# Designing a minibinder against an ACT domain-containing protein

The target is an ACT domain-containing protein from Oligoflexus.

Target sequence: MLYHAEILARDEEGVMERILRVFRHRGYSTRTLRATCDQEQNLIHIEIEGDSERPLSQLSLQIEKLCEVIEVTVGSLPAVLPKFESRGLNQVMRRPVYASSSRG

Starting binder sequence: NLSREEKKKIFESYRPILEEFKEKVKKVKDPEKREDMIYSFMAKILQKLFDDVGGNPIVEATLDEDSWLQISVDGLSLRIKL

Predicted complex (target, then binder):
């Protein structure tokens, strides 16, 4: 199954490598690693896309154990990709609001 | 903040780094170790891009099914077949 993960973390040395190591060792392959930082807040936003046969809930639990990680959101990549449906707010990487259980 | 031309100059210095990694990974026989090397390299090279470019760049690394590794910073890209 194709998956995507969004991770907000403190921008400490080696954090991307530590995160990617968890993905790899837990059976979540990586096709895309994308990142940007917010230097004023010392934060890094990381996006990972790949595939795995493993449950995504296990992935989020393992990533949350890392001390640098502030937020993690994981989901499957269905055939329905966002096009122009939410043209601004969903590209603000500080707030994964539309992945919550509450839709309102 | 670096200009697009300055980012381009820095990024072009990465080609020898990619070529050296390609030669190292060719020597690894174990498929699982080879994958570990590639994923670790992806993380390390993006961290190096952050360190070299500064500011708030968007950095990306992709590995496709044909073993093309592409790295990108703010729309500039380099790729190599592993």

Every structure and every outcome below is a computer prediction; nothing here has been measured in an assay.

## E60D

The first variant makes a single edit to the starting design, which serves as the reference: E60 becomes D. Computed binding goes down by a large margin, so the reference stays as it is.

E60 sits on the binder's first strand, where it packs on the target's T32 and R34 and forms a salt bridge with R34. D60 keeps the salt bridge and the packing on R34 but loses T32. Aspartate carries the same charge on a shorter side chain, so a likely reason is reach: the charge still finds its partner, but the side chain covers less of the target's strand.

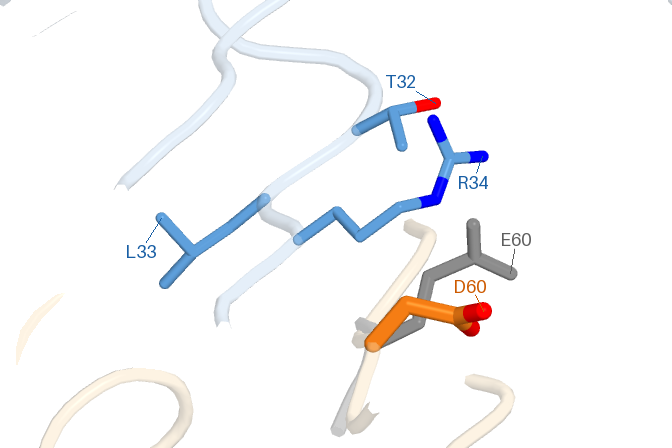
Close-up of E60D, with the old side chain in gray, the new one in orange and the target's T32, L33 and R34 in blue. Dashes in these pictures mark polar contacts in a single prediction; the description keeps to bonds found in a majority of the models.

## K44F

This variant replaces K44, on the binder's second helix, with F. It scores about level with the reference, which is kept.

In the reference, K44 packs on the target's E17 and forms a salt bridge with it. F44 makes no steady contact with the target, and the binder's T62, over on the strand, stops packing on T32. A charged pair disappears and the prediction hardly moves. Perhaps the K44–E17 pair contributes little to computed binding in the first place, as can happen with charges that are largely exposed to water.

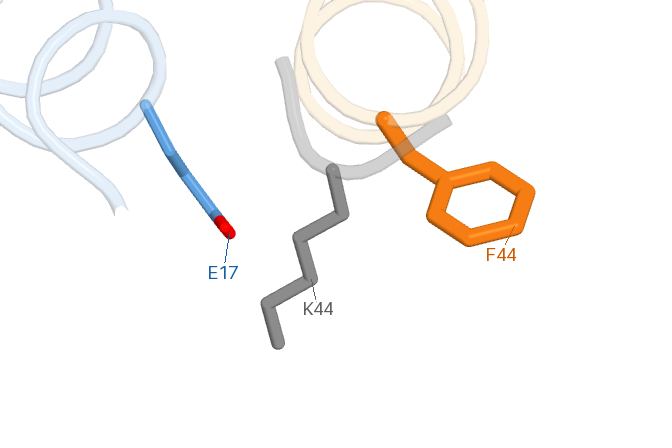
Close-up of K44F, with the target's E17.

## Y39F/N56K

Two edits come together here: Y39 on the second helix becomes F, and N56 in the loop before the first strand becomes K. Predicted affinity is far lower, and neither edit is carried forward.

F39 packs on the target's R24 and T30, just as Y39 does. At position 56 the change is greater. The side chain of N56 hydrogen-bonds to the backbone of the target's Q39, whereas K56 only comes near C37 and D38 without settling on either. Elsewhere, the binder's S40 loses its hydrogen bond to E17, and K44 loses its salt bridge with the same residue. The contacts point towards the long, charged lysine as the poorer fit, but the variant doesn't separate the two edits.

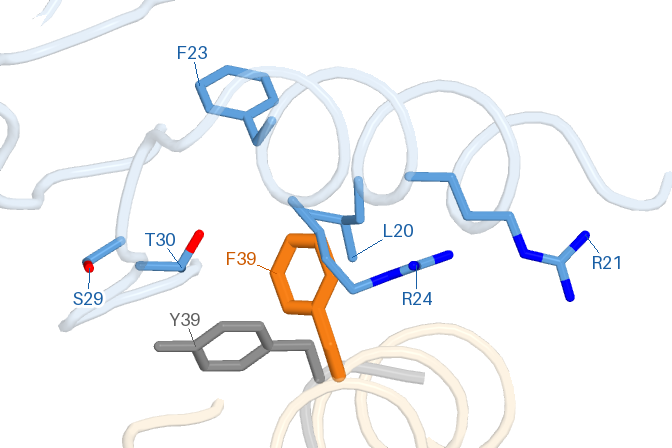
Close-up of Y39F, with the target's L20, R21, F23, R24, S29 and T30.

## P57T

P57, next along the same loop, becomes T. The modelled interface deteriorates badly, and the reference is unchanged.

P57 uses its backbone to hydrogen-bond to the target's T36. T57 loses that bond and merely hovers near C37, D38 and Q39. The whole binder also shifts on the target: K44 no longer touches E17, and Q47 comes away from M16. It seems reasonable to infer that the loop's hold on T36 helps to position the helix as well, so that losing it costs more than one contact.

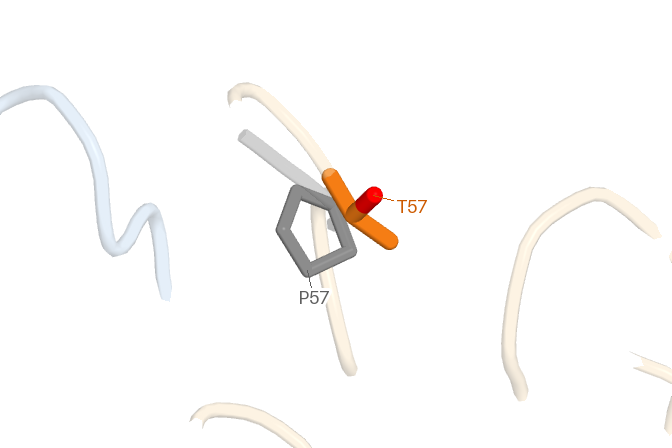
Close-up of P57T, with the old binder laid onto the new pose; no target residue is close enough to be drawn.

## L46V/N56F

This variant trims L46 on the second helix to V and puts F at position 56. It scores far below the reference, which stays in place.

V46 still packs on the target's M16 and L33, as L46 does. F56 gives up the hydrogen bond to the backbone of Q39 and packs on D38 and E40 instead. The binder's A43 gains contact with L20, while V59 stops packing on A35. A greasy aromatic ring resting against two acidic residues is a poor chemical match, which may explain part of the drop. The share owed to L46V remains unknown.

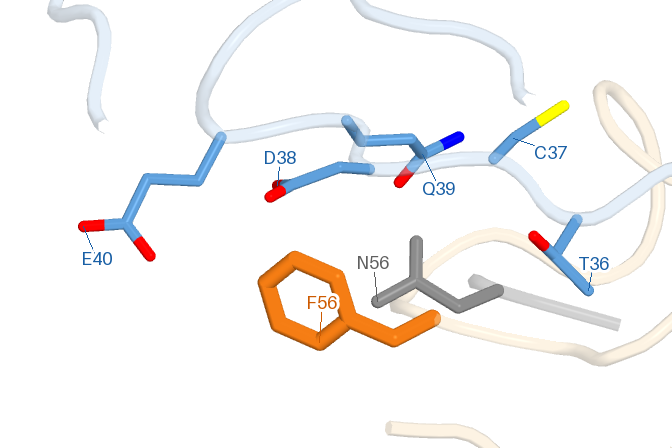
Close-up of N56F, with the target's T36, C37, D38, Q39 and E40.

## E60D/A61V

E60D returns, now joined by A61V at the neighboring strand position. Computed binding again falls a long way, and the reference holds.

D60 behaves as it does alone, keeping R34 and losing T32. A61 pairs backbone to backbone with the target's L33; V61 loses that hydrogen bond and only sits near L33 and R34. On the helix, Y39 drops T30, S40 drops its hydrogen bond to E17, and K44 stops packing on E17. New packing by L46 on A35 and by N56 on D38 doesn't make up for this. Valine's extra bulk may disturb the strand pairing, but E60D alone already scores far lower, so the cost of A61V can't be read from this result.

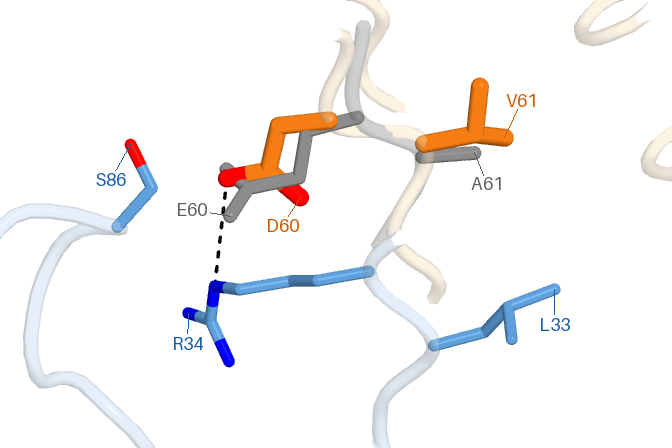
Close-up of E60D and A61V, with the old binder laid onto the new pose and the target's L33, R34 and S86.

## P57F/E60Q

Here P57 becomes F and E60 becomes Q. Predicted affinity is much lower than the reference's, and both edits are dropped.

F57 packs on the target's C37 but loses the backbone hydrogen bond to T36. Q60 replaces the salt bridge with R34 by a hydrogen bond, and its packing on T32 and R34 goes. As with P57T, K44 loses E17 and Q47 loses M16. Glutamine is nearly the size of glutamate but has no charge, so a weaker attraction to R34 is a fair inference. How much each edit costs is not resolved.

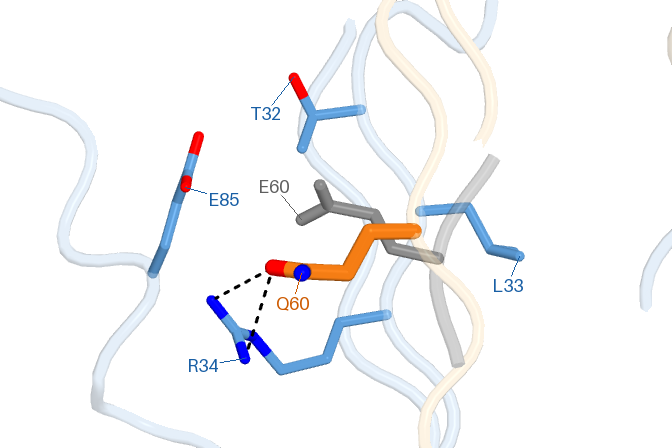
Close-up of E60Q, with the target's T32, L33, R34 and E85.

## Y39D

A single edit turns Y39 on the second helix into D. The variant scores above the reference, and it becomes the new reference, so D39 is present in what follows.

Y39 packs on the target's R24 and T30. D39 gives up that packing and forms a salt bridge with R24. The binder's T62 also gains a hydrogen bond to T32. There are losses: K44 lets go of E17, and L46 no longer packs on M16. The likeliest reason for the gain is charge, since a negative side chain now faces a positive one where an aromatic ring used to lie.

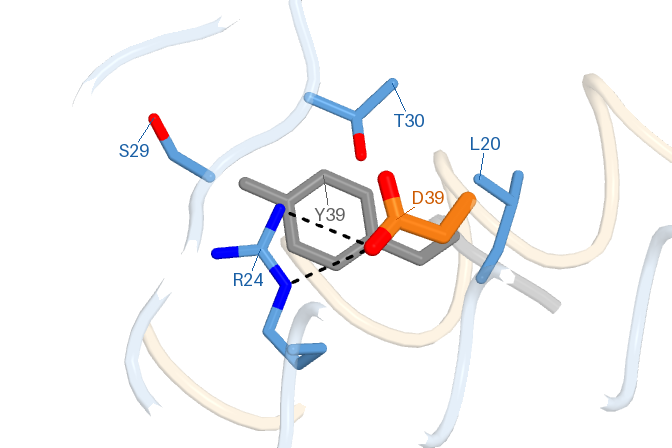
Close-up of Y39D, with the target's L20, R24, S29 and T30.

## A43G/F50L

Both edits lie on the second helix: A43 becomes G and F50 becomes L. Computed binding stays about where it is, and the reference is kept.

A43 packs on the target's M16 and E17, while G43, with no side chain to offer, only lies close by. L50 holds on to T36 and I44 but loses M16, A35 and C37, as expected of a smaller side chain. The binder's G55 also loses its backbone hydrogen bond to Q39, and T62 its bond to T32. Against these losses, the side chain of Q47 gains hydrogen bonds to the backbone of E12, G14 and V15. Gains and losses may roughly cancel.

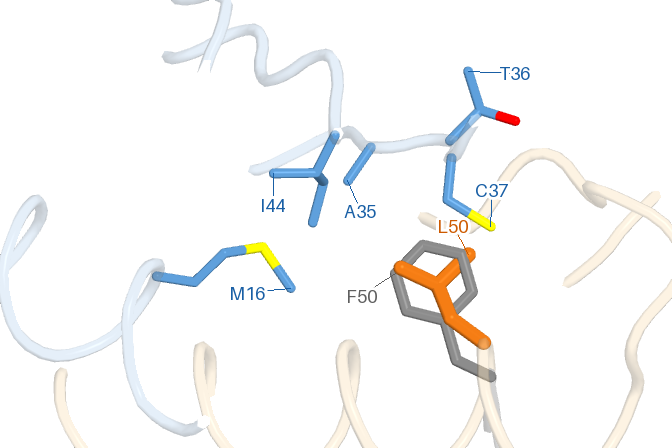
Close-up of F50L, with the target's M16, A35, T36, C37 and I44.

## P57D/V59Y

P57 becomes D, and V59 at the start of the first strand becomes Y. The modelled interface is far worse than the reference, which remains.

D57 loses the backbone hydrogen bond to the target's T36 and finds no steady contact in its place. Y59 keeps its backbone pairing with A35 but no longer packs on it. On the helix, D39 loses its salt bridge with R24, and F50 comes away from M16 and A35. The lost hold on T36 is a plausible contributor, since it also accompanies the other edits at P57, though V59Y may share the cost.

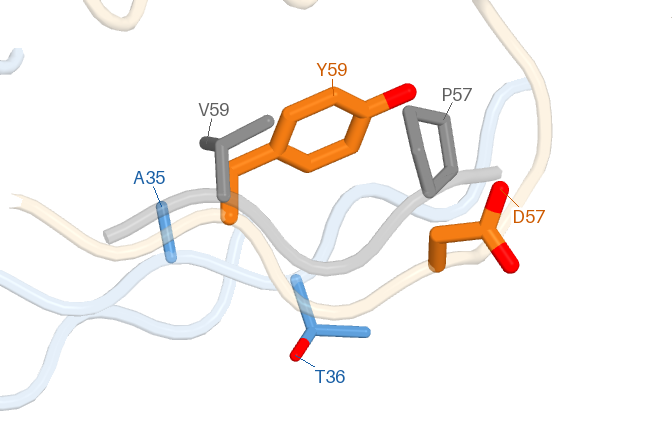
Close-up of V59Y and P57D, with the target's A35 and T36.

## T62V

T62, further along the first strand, becomes V. This variant scores below the reference, and the edit is not kept.

In the reference, T62 hydrogen-bonds to the target's T32. V62 is close to the same size but has no hydroxyl group, so that bond is gone and the side chain only comes near R31 and T32. The binder also shifts, and N56 loses its backbone hydrogen bond to T36. Losing a polar group opposite a polar threonine is one possible reason, although the shift makes it hard to isolate.

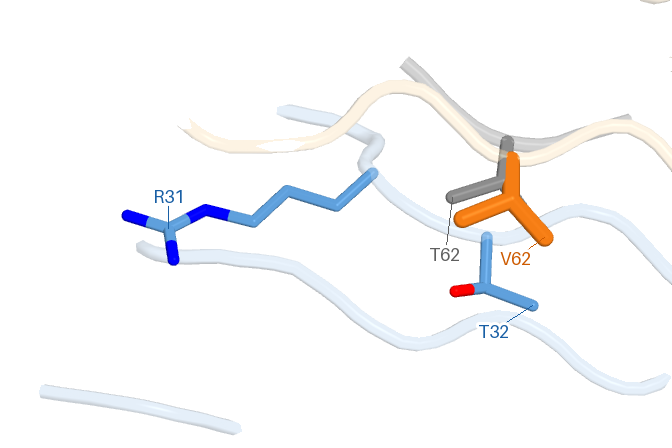
Close-up of T62V, with the target's R31 and T32.

## A61N

A61 becomes N. Predicted affinity is lower, and the reference does not change.

N61 keeps the backbone pairing with the target's L33, and its side chain adds a hydrogen bond to the backbone of that same residue. Even so, the binder moves. L46 leaves L33 for A35, C37 and I44, and F50 loses M16 and A35. Asparagine is larger than alanine, so the likely problem is room: one more hydrogen bond doesn't repay the disturbance around it.

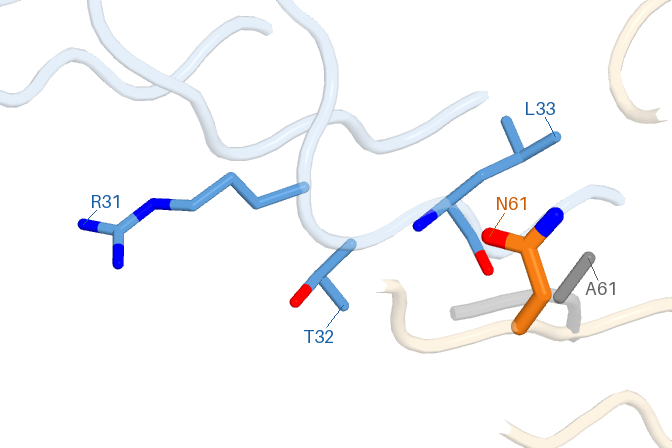
Close-up of A61N, with the target's R31, T32 and L33.

## Q47R/N56A

Q47 on the second helix becomes R, and N56 in the loop becomes A. The modelled interface improves, and both edits are carried forward alongside D39 as the new reference.

Q47 has only passing contact with the target's M16, whereas R47 forms a salt bridge with D11. A56 keeps the backbone hydrogen bond to T36 that N56 makes in this reference, and gives up packing on C37. The binder's I58 now packs on T36 and T62 on T32, while F50 loses M16, A35 and I44. The new pairing of opposite charges is the most obvious reason for the gain, but the two edits arrive together and the credit can't be divided.

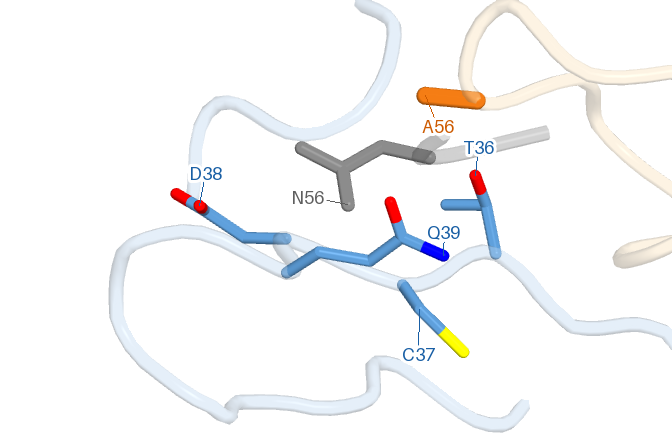
Close-up of N56A, with the target's T36, C37, D38 and Q39.

## I58V/A61E

I58, in the loop just before the first strand, becomes V, and A61 becomes E. Computed binding drops sharply, and the reference stands.

V58 still packs on the target's R34 but loses T36. E61 keeps its backbone pairing with L33 and packs on it. The binder shifts: D36 gains a salt bridge with R24 and L46 reaches A35 and I44, but L46 loses L33, F50 loses T36, and A56 loses its backbone bond to T36. A charged side chain against a greasy leucine is a poor match, which makes A61E the likelier source of trouble, though not a proven one.

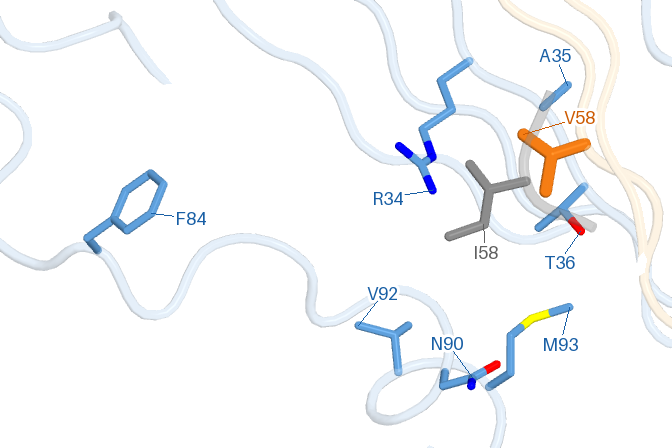
Close-up of I58V, with the target's R34, A35, T36, F84, N90, V92 and M93.

## E35Y/I58M

E35 on the second helix becomes Y, and I58 becomes M. The variant is practically level with the reference, which is retained.

E35 packs on the target's R24 and forms a salt bridge with it; Y35 keeps only the packing. M58 packs on R34 and T36, as I58 does, and adds A35. R47 gains packing on M16. Losing a charge opposite R24 might be expected to hurt, but D39 still supplies one there, which may soften the effect.

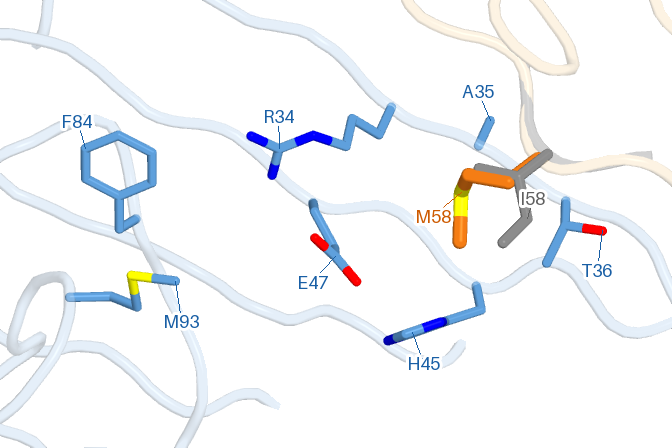
Close-up of I58M, with the target's R34, A35, T36, H45, E47, F84 and M93.

## A43Q

A43 becomes Q. The variant scores far below the reference, so A43 stays.

On paper the new side chain does well: Q43 hydrogen-bonds to the target's D11 and to the backbone of E12, V15 and M16, and still packs on M16. But it loses E17, and the binder shifts. L46 trades L33 for A35, F50 loses T36, and A56 loses its backbone bond to T36. D36 also ends up near E17, placing two negative charges close together. The inference is one of size: glutamine needs space that alanine does not.

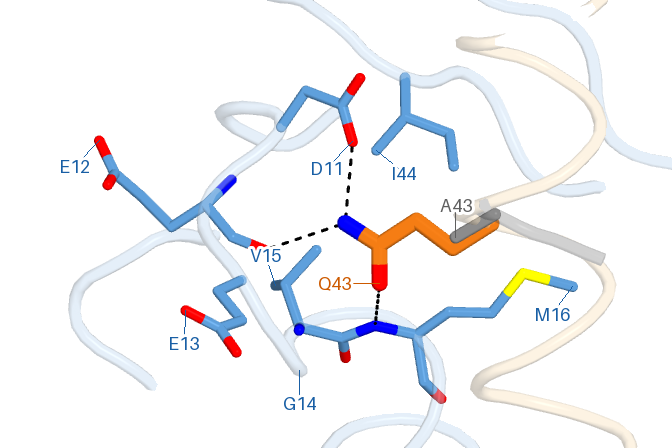
Close-up of A43Q, with the old binder laid onto the new pose and the target's D11, E12, E13, G14, V15, M16 and I44.

## I58T/T62H

I58 becomes T and T62 becomes H. Computed binding shows no real change, and the reference is kept.

T58 still packs on the target's R34 but loses T36. H62 exchanges packing on T32 for a hydrogen bond to it, and adds another to the backbone of R31. R47 gains packing on M16. The new polar contacts may offset the smaller side chain at position 58.

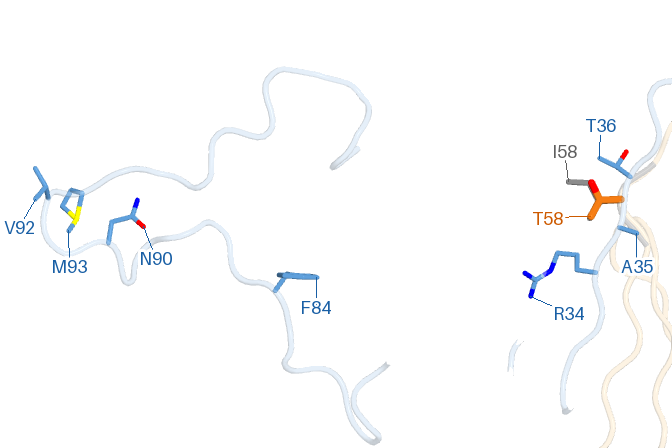
Close-up of I58T, with the target's R34, A35, T36, F84, N90, V92 and M93.

## The best design overall

The best design carries Y39D, Q47R and N56A, and its predicted affinity is far higher than that of the starting design.

Final binder sequence: NLSREEKKKIFESYRPILEEFKEKVKKVKDPEKREDMIDSFMAKILRKLFDDVGGAPIVEATLDEDSWLQISVDGLSLRIKL

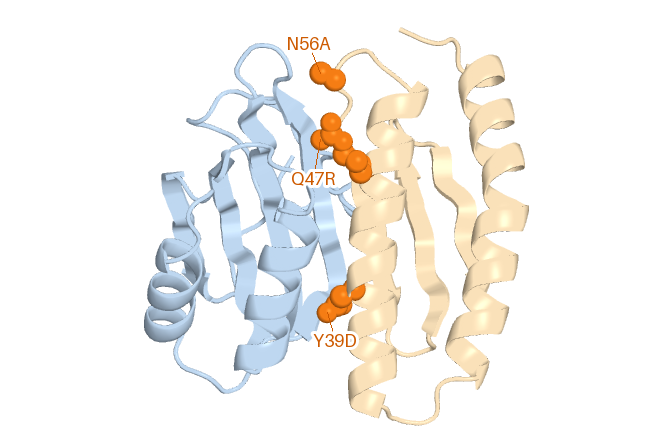
The whole final complex, with the target in pale blue, the binder in pale orange and the side chains that differ from the start as orange spheres.

## What this target wants from a binder

The predictions favor a binder that lays a helix against the target's helix from M16 to R24 and pairs a strand with the one from T30 to C37, with charges matched at the edges.

The clearest lesson concerns R24. An acid at position 39 raises computed binding as a single edit. E35 also pairs with R24, but tyrosine is tolerated there, at least alongside I58M. R34 favors glutamate at position 60: aspartate alone is much worse, and glutamine appears only in a poor pair. D11 offers a place for a basic side chain, and R47 takes it, though its benefit is not separated from that of N56A. K44 near E17 looks dispensable.

The loop favors P57, whose backbone holds T36. Threonine alone costs a great deal, and phenylalanine and aspartate both appear in variants that fare as badly. Next to it, position 56 seems to prefer something small: alanine belongs to a successful pair, lysine and phenylalanine to poor ones.

Small side chains also suit A43 and A61. Glutamine at 43 and asparagine at 61 each lower the prediction alone, despite adding hydrogen bonds, while glycine at 43 is tolerated beside F50L. On the strand, the backbones of V59, A61 and L63 pair with A35, L33 and R31. T62 favors a side chain that can hydrogen-bond, since valine scores lower and histidine holds level beside I58T. Position 58 is more forgiving, accepting methionine or threonine in the pairs tried.

What to avoid, then, is bulk where the helix or strand runs close to the target, greasy rings beside D38 and E40, and any change that loosens the loop from T36. A new contact is worth having, on these predictions, only if the rest of the interface stays in place.